Nanobody design against a Pontibacter DUF4430 domain-containing protein

Target, the DUF4430 domain-containing protein: MNKSKSIILALTLAVTALFSFKQYEQAASKETMTVIVSNRGGNMLVNISIAGDSSSFIQKRVKAENEHDYSGALQIIKAHQDKGWQIKNSSYTTSIEPDSDQDYYLYFLLEK

Starting nanobody, numbered sequentially like the target: QVQLVESGGGPVEAGGSLRLSCAASGRTFSILNMAWFRQAPGKEREFLSVLALIVNLTSIADSVKGRFTMSRDPAKITVYLQMNGLKPEDTAVYYCAALRDGDEVRLSRAGEFDDWGQGTQVTVSS

Structure prediction before any mutation:
Amino acid sequence: MNKSKSIILALTLAVTALFSFKQYEQAASKETMTVIVSNRGGNMLVNISIAGDSSSFIQKRVKAENEHDYSGALQIIKAHQDKGWQIKNSSYTTSIEPDSDQDYYLYFLLEK
Amino acid sequence: QVQLVESGGGPVEAGGSLRLSCAASGRTFSILNMAWFRQAPGKEREFLSVLALIVNLTSIADSVKGRFTMSRDPAKITVYLQMNGLKPEDTAVYYCAALRDGDEVRLSRAGEFDDWGQGTQVTVSS
């Protein structure tokens, strides 16, 4: 391998290592937000929390026309997306308890 | 109406631990959030931790993170504050608070909370 090819290989490896370190640093510094929508018969409550920021824990009551109307809660999600947050995971679950109304939960994990 | 009763305070040596309890009674079905605050003489109430009961999520103030942990008894409306590595600057009256409802609330703000206990004194000697 001549000197020119060795220099090019060394520079390529260094750039690859720097790029990998930069990607790791970005992932470690990303902000994470949890948004949980709880729905009991159309009574919707949205809990919003940003990891590492205790002052960010907010609870919002959302008006809904009926128990299937998630438009108000989804507008909250969209407002965060407009600020650069990206949905990374979501899930939907229900609980069925004796002698009580069924509760529905919509979970969102957002990153920015 | 909700009544809140704190317990578990007292004197403790620096580096020691205490576990505070707060039991809620009365119309507890309406409670959505429970929190711990403290107030040292001549200072404003300081937020420590909050638990949103419906979603079982906690937030804890940076000043006590790693030393204090909030938890609950799932069988009843009782919350705990486990305090480790106590320092003389942790000396304060510790308050339990409950929040029943609000259109939009920031859960770290004392002014948002409806009901308060009488407080329990924690005194950390050097």

All structures and effects described here were computed for the binding interface, not measured.

1. Asn33Tyr + Val55Lys ranked far lower than the starting design, with no reliable binding pose. Binder Asn33 in CDR1 had hydrogen-bonded to target Gln59, and Val55 in CDR2 had rested against target Ile36 and Asn47. Either the bulky ring or the new charge may have disrupted that fit.

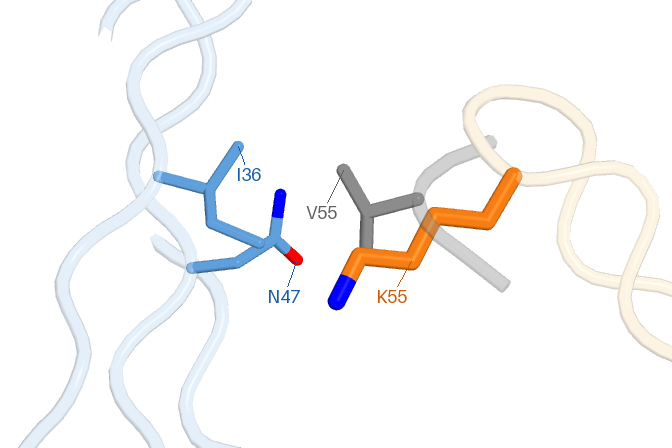
Val55Lys beside target Ile36 and Asn47, with the old side chain gray, the new one orange and target residues blue. Dashes in these pictures mark polar contacts in a single prediction; a bond that most other predictions lack is treated as absent in the text.

2. Leu57Tyr + Gly102Asn + Ser108Asn was predicted to be strongly deleterious, and the model could not place it with confidence. Binder Leu57 in CDR2 had filled space against target Ile36 and Phe57, where tyrosine may have been too large. The other replacements altered CDR3 residues that had only grazed the target.

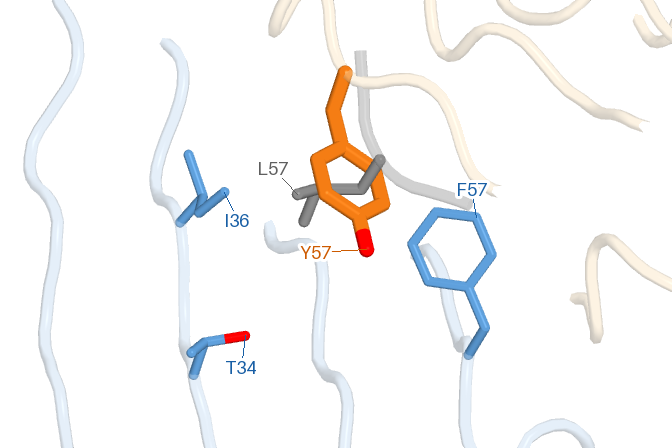
Leu57Tyr with target Thr34, Ile36 and Phe57.

3. Leu32Phe + Val50Ala was predicted to be neutral, so the starting design was kept. The new CDR1 ring packed against target Leu45, which leucine had only brushed, and Ala50 in CDR2 still reached target Phe57. Packing lost elsewhere, at target Phe57, Gln59 and Tyr105, may have offset the gain.

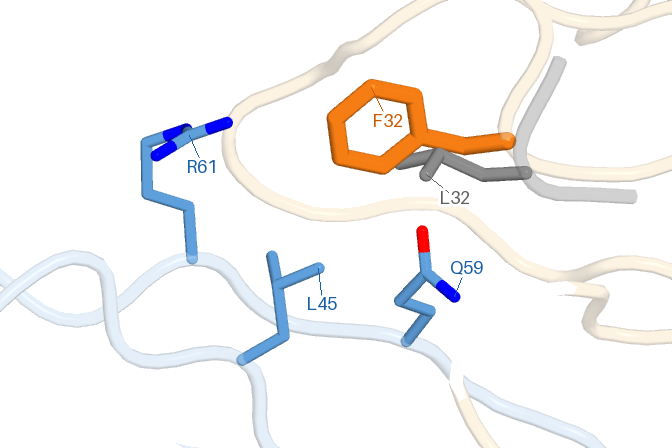
Leu32Phe with target Leu45, Gln59 and Arg61.

4. The predicted effect of Asp101Gln + Leu107Met was strongly negative, and no dependable pose emerged. In CDR3, glutamine removed the charge that had formed a salt bridge with target Arg61. Methionine replaced a leucine that had paired with the backbone of target Phe57 and packed against Phe57 and Gln59. Either could have been responsible.

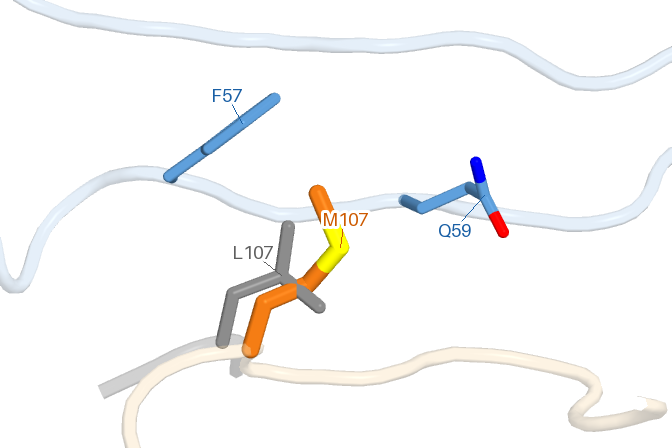
Leu107Met with target Phe57 and Gln59.

5. Ile54Arg + Val55Pro + Ser108Thr ranked higher and became the best design so far. Binder Ile54 in CDR2 had simply leaned on target Tyr105. Arginine instead hydrogen-bonded to the side chains and backbones of target Ser38 and Asn43, added a backbone hydrogen bond with Asn47, and lay along Arg40 and Leu45. This network plausibly outweighed repulsion from target Arg40 and Arg61. Binder Pro55 covered target Ile36 and Tyr105, and Thr108 settled against target Ser55, so the credit could not be assigned to one replacement.

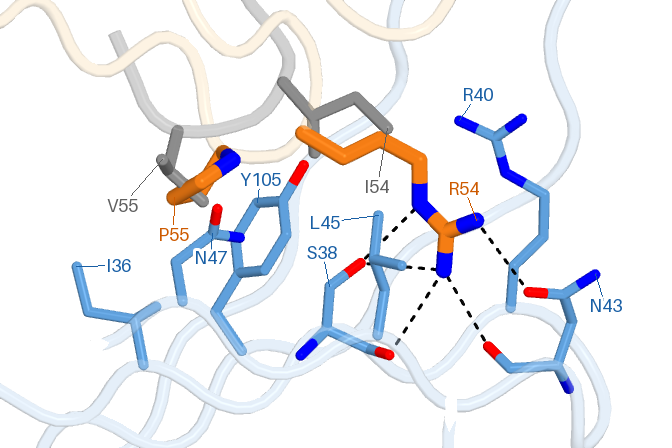
Ile54Arg + Val55Pro among target Ile36, Ser38, Arg40, Asn43, Leu45, Asn47 and Tyr105.

6. Leu57Ile + Asp103Tyr was predicted to be harmless but no better, and was not kept. Isoleucine preserved the packing on target Phe57. Binder position 103 in CDR3 held target Arg61 backbone to backbone, which probably explained its tolerance of a very different side chain.

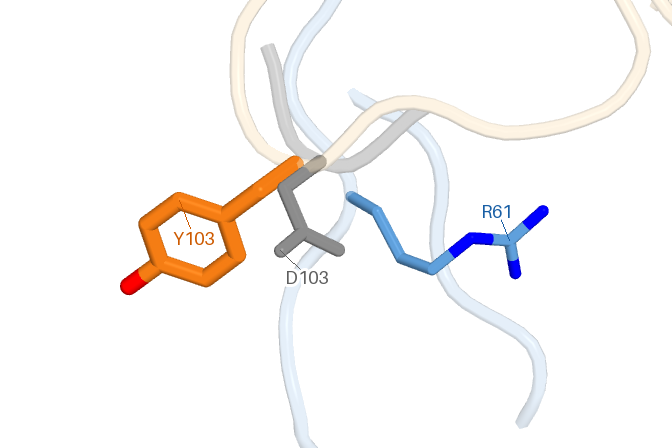
Asp103Tyr beside target Arg61.

7. Pro55Val + Leu57Lys + Gly102Phe ranked far below the best design so far. Binder Val55 still covered target Ile36 and Tyr105, and Phe102 gained packing on target Leu45, Gln59 and Lys60. However, Lys57 scarcely reached target Phe57, and binder Asp101 lost its salt bridge to target Arg61. The backbone hydrogen bond involving binder Arg54 also moved from target Asn47 to Tyr105, suggesting that this combination shifted the fit.

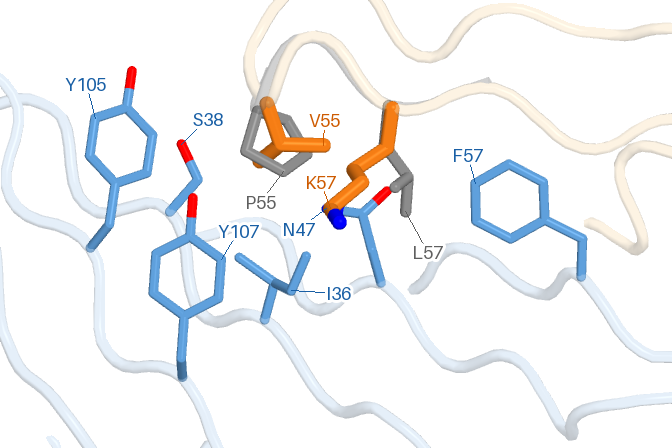
Pro55Val + Leu57Lys near target Ile36, Asn47, Phe57 and Tyr105.

8. Thr58Ile + Gly102Phe + Val105Ala was predicted to be beneficial and became the best design so far. Where glycine had hardly met the target, binder Phe102 packed against target Leu45 and Gln59 and made a backbone hydrogen bond with Arg61. Binder Ala105 gave up valine's packing on target Gln59 but kept the backbone pairing, perhaps leaving room for the ring. Binder Glu104 gained contact with target Ile58, while position 58 in CDR2 had no lasting contact before or after.

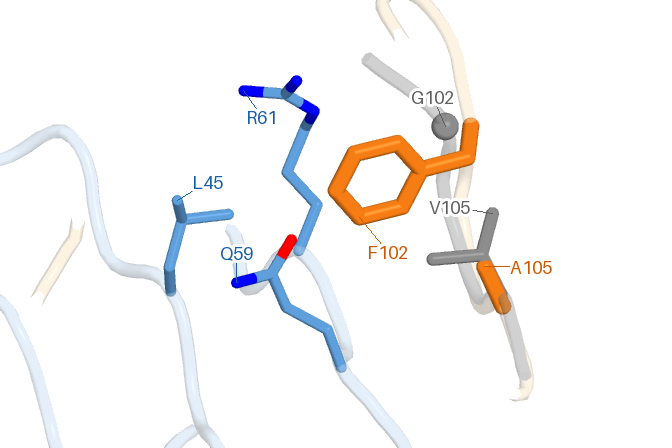
Val105Ala + Gly102Phe with target Leu45, Gln59 and Arg61.

9. Leu32Phe + Leu57Lys was predicted to be very harmful, leaving the pose uncertain. The binder's leucines had packed against target Leu45 and Phe57, respectively. Phe32 had been tolerated in mutant 3, but might now have competed with binder Phe102 for target Leu45.

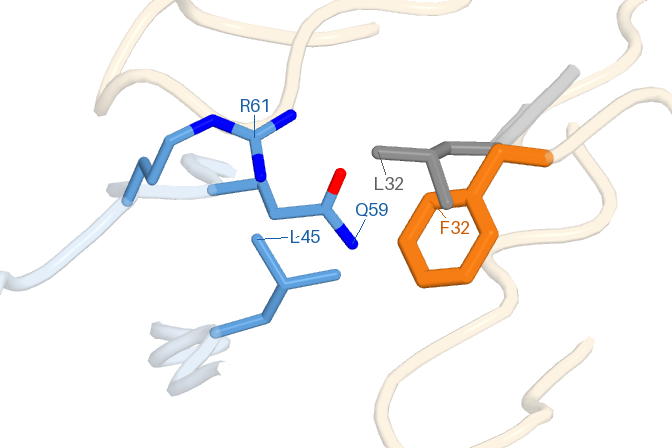
Leu32Phe laid onto the earlier design's pose, with target Leu45, Gln59 and Arg61.

10. Leu32Phe + Pro55Val + Leu57Lys also ranked far lower than the best design so far, again without a trustworthy pose. It repeated the previous pair and removed the proline that had sat against target Ile36, Asn47 and Tyr105. Valine offered no rescue, although its own effect could not be separated.

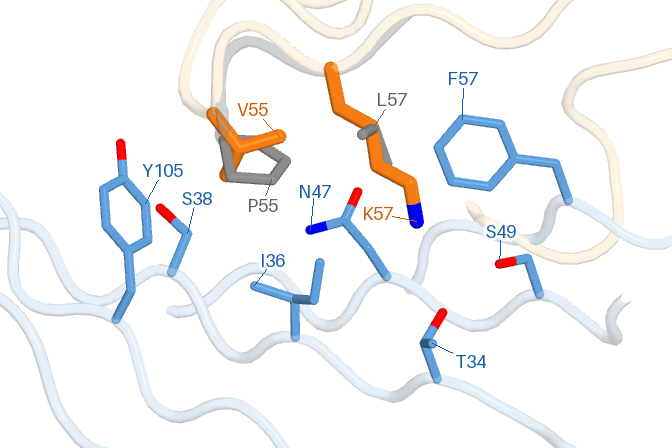
Pro55Val + Leu57Lys laid onto the earlier design's pose, near target Ile36, Asn47, Ser49, Phe57 and Tyr105.

11. For Arg54Glu + Phe102Gly + Ala105Val, the predicted effect was strongly negative. Binder Glu54 formed a salt bridge with target Arg40, but lost the hydrogen bonds to Ser38 and Asn43 and approached the like-charged target Asp103. Binder Gly102 surrendered the packing on target Leu45 and Gln59, while Val105 regained contact with Gln59. The salt bridge apparently could not cover these combined losses.

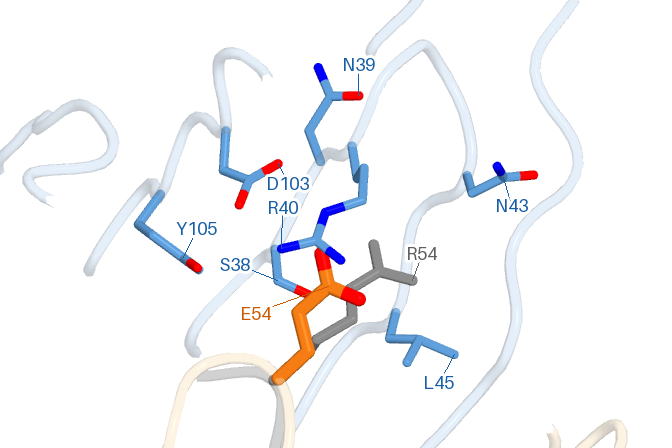
Arg54Glu among target Ser38, Arg40, Asn43, Leu45 and Asp103.

12. Arg100Glu + Asp103Arg ranked about level with the best design so far and was not adopted. Binder Arg100 in CDR3 had only skimmed target Arg61, and glutamate made no persistent contact. Binder Arg103 kept the backbone pairing with Arg61 despite its reversed charge, again suggesting that this side chain mattered little.

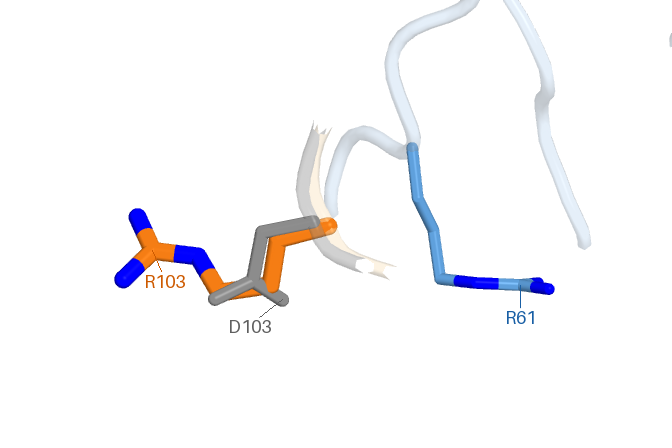
Asp103Arg beside target Arg61.

13. Asp103Glu + Ala105Arg + Thr108Arg was predicted to be strongly deleterious. Binder positions 103 and 105 retained their backbone pairing, but Phe102 lost its hydrogen bond with target Arg61. Binder Thr108 had packed against target Ser55 and hydrogen-bonded to its backbone, whereas arginine rested on Ser56 instead. The long side chains may have fitted this stretch poorly.

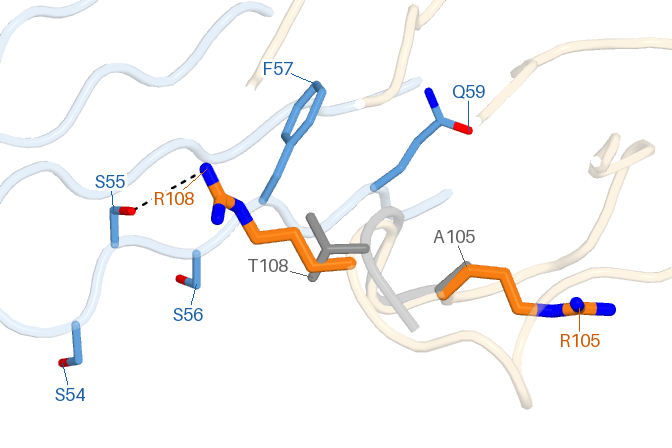
Thr108Arg + Ala105Arg with target Ser54, Ser55, Ser56, Phe57 and Gln59.

14. Leu32Thr + Pro55Leu + Arg106Tyr ranked far lower, and no convincing pose was found. The replacements disturbed the binder's Leu32 on target Leu45, its Pro55 on target Ile36, Asn47 and Tyr105, and its Arg106 in CDR3. That arginine had lain along target Ile58 and hydrogen-bonded to the Ser55 backbone, a combination a rigid ring might not reproduce.

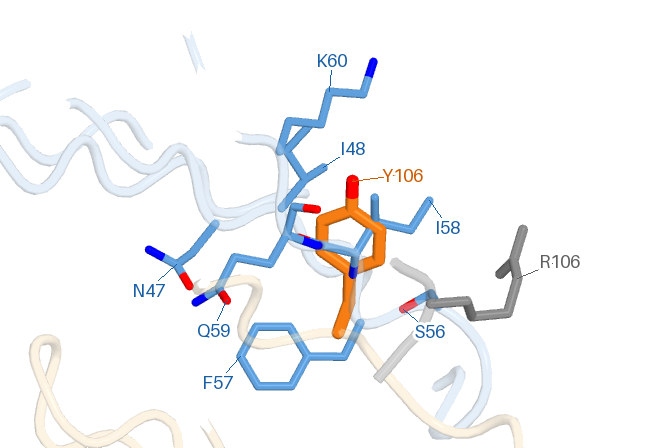
Arg106Tyr laid onto the earlier design's pose, near target Ser56, Phe57, Ile58 and Lys60.

15. A large negative effect was predicted for Asn33Asp + Phe102Val + Glu104Asp, whose pose was unreliable. Aspartate at binder position 33 removed the amide that had bonded to target Gln59. The shorter Val102 may have fallen short of target Leu45 and Gln59, and Asp104 of target Ile58 and Lys60.

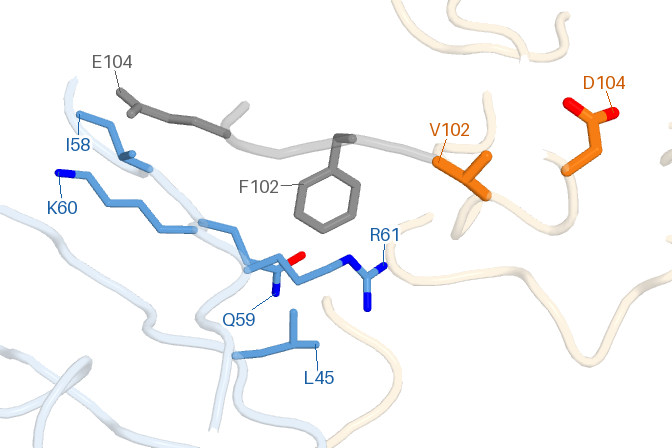
Phe102Val + Glu104Asp laid onto the earlier design's pose, with target Leu45, Ile58, Gln59, Lys60 and Arg61.

16. Leu32Ile + Ser59Lys + Thr108Pro was predicted to be very harmful and could not be positioned confidently. Isoleucine reshaped the contact with target Leu45, lysine replaced a small CDR2 residue against target Phe57, and proline removed the groups able to donate a hydrogen bond to target Ser55. Any of these could have contributed.

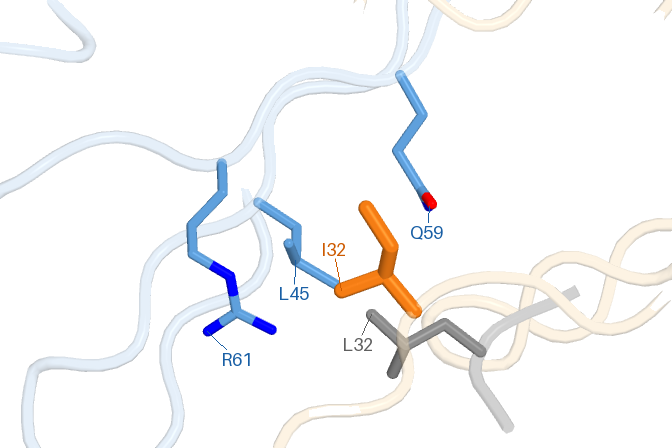
Leu32Ile with target Leu45, Gln59 and Arg61.

17. Leu57Lys + Thr108Ser was predicted to be helpful and became the best design so far. Binder Lys57 kept the packing on target Phe57 and added a hydrogen bond to Ser49, a good use of its long chain and polar tip. Ser108, the starting residue, preserved threonine's contacts with target Ser55. Lys57 had also appeared in mutants 7, 9 and 10, so its value seemed to depend on the accompanying residues, possibly on keeping both Leu32 and Pro55.

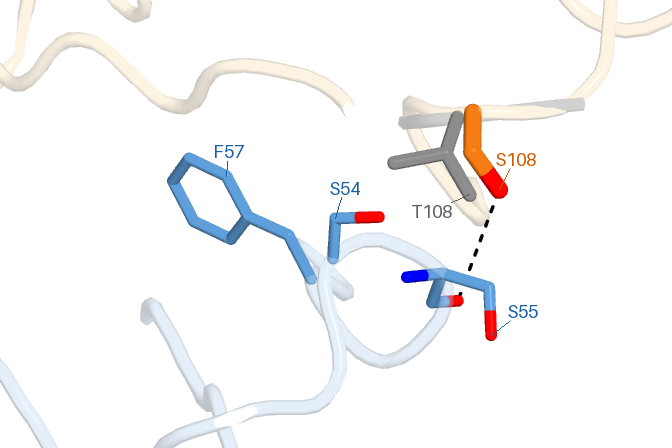
Thr108Ser with target Ser54, Ser55 and Phe57.

Mutant 17 was the best overall, ranking far higher than the start with a confidently predicted interface. It carried Ile54Arg + Val55Pro + Leu57Lys + Thr58Ile + Gly102Phe + Val105Ala.

Final sequence: QVQLVESGGGPVEAGGSLRLSCAASGRTFSILNMAWFRQAPGKEREFLSVLALRPNKISIADSVKGRFTMSRDPAKITVYLQMNGLKPEDTAVYYCAALRDFDEARLSRAGEFDDWGQGTQVTVSS

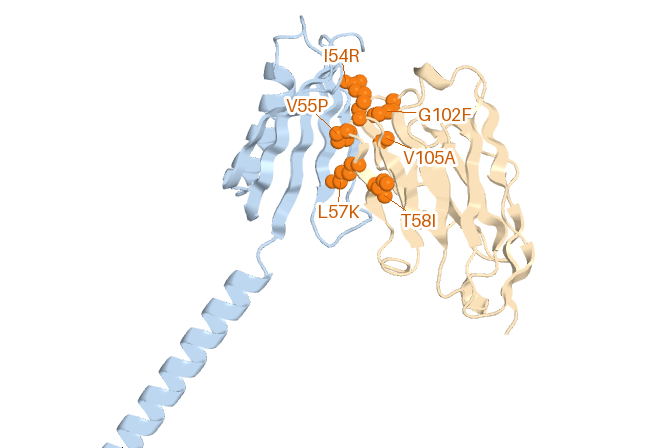
The final complex, with the target pale blue, the binder pale orange and side chains that differ from the start as orange spheres.

The predictions favored a CDR3 that paired its backbone, through binder positions 103, 105 and 107, with target Arg61, Gln59 and Phe57. Position 103 accepted varied side chains, while the best design had a small residue at 105 and leucine at 107. Around this pairing, they favored an aromatic ring at 102 over target Leu45 and Gln59, Glu104 and Arg106 along target Ile58, and a small hydroxyl residue at 108 beside target Ser55.

In CDR2, the predictions favored Arg54 bonding to target Ser38 and Asn43, and a compact Pro55 against target Ile36 and Tyr105. Target Phe57 was enclosed by small residues at binder positions 50, 52 and 59 and a long chain at 57, where lysine could also reach target Ser49. In CDR1, they favored keeping Leu32 and the Asn33 hydrogen bond to target Gln59.

Mutants that ranked far lower suggested avoiding an acid at binder position 54, long side chains at 55, 59, 105 or 108, and shorter ones at 102 or 104. Because every mutant combined replacements, each of these preferences remained an inference.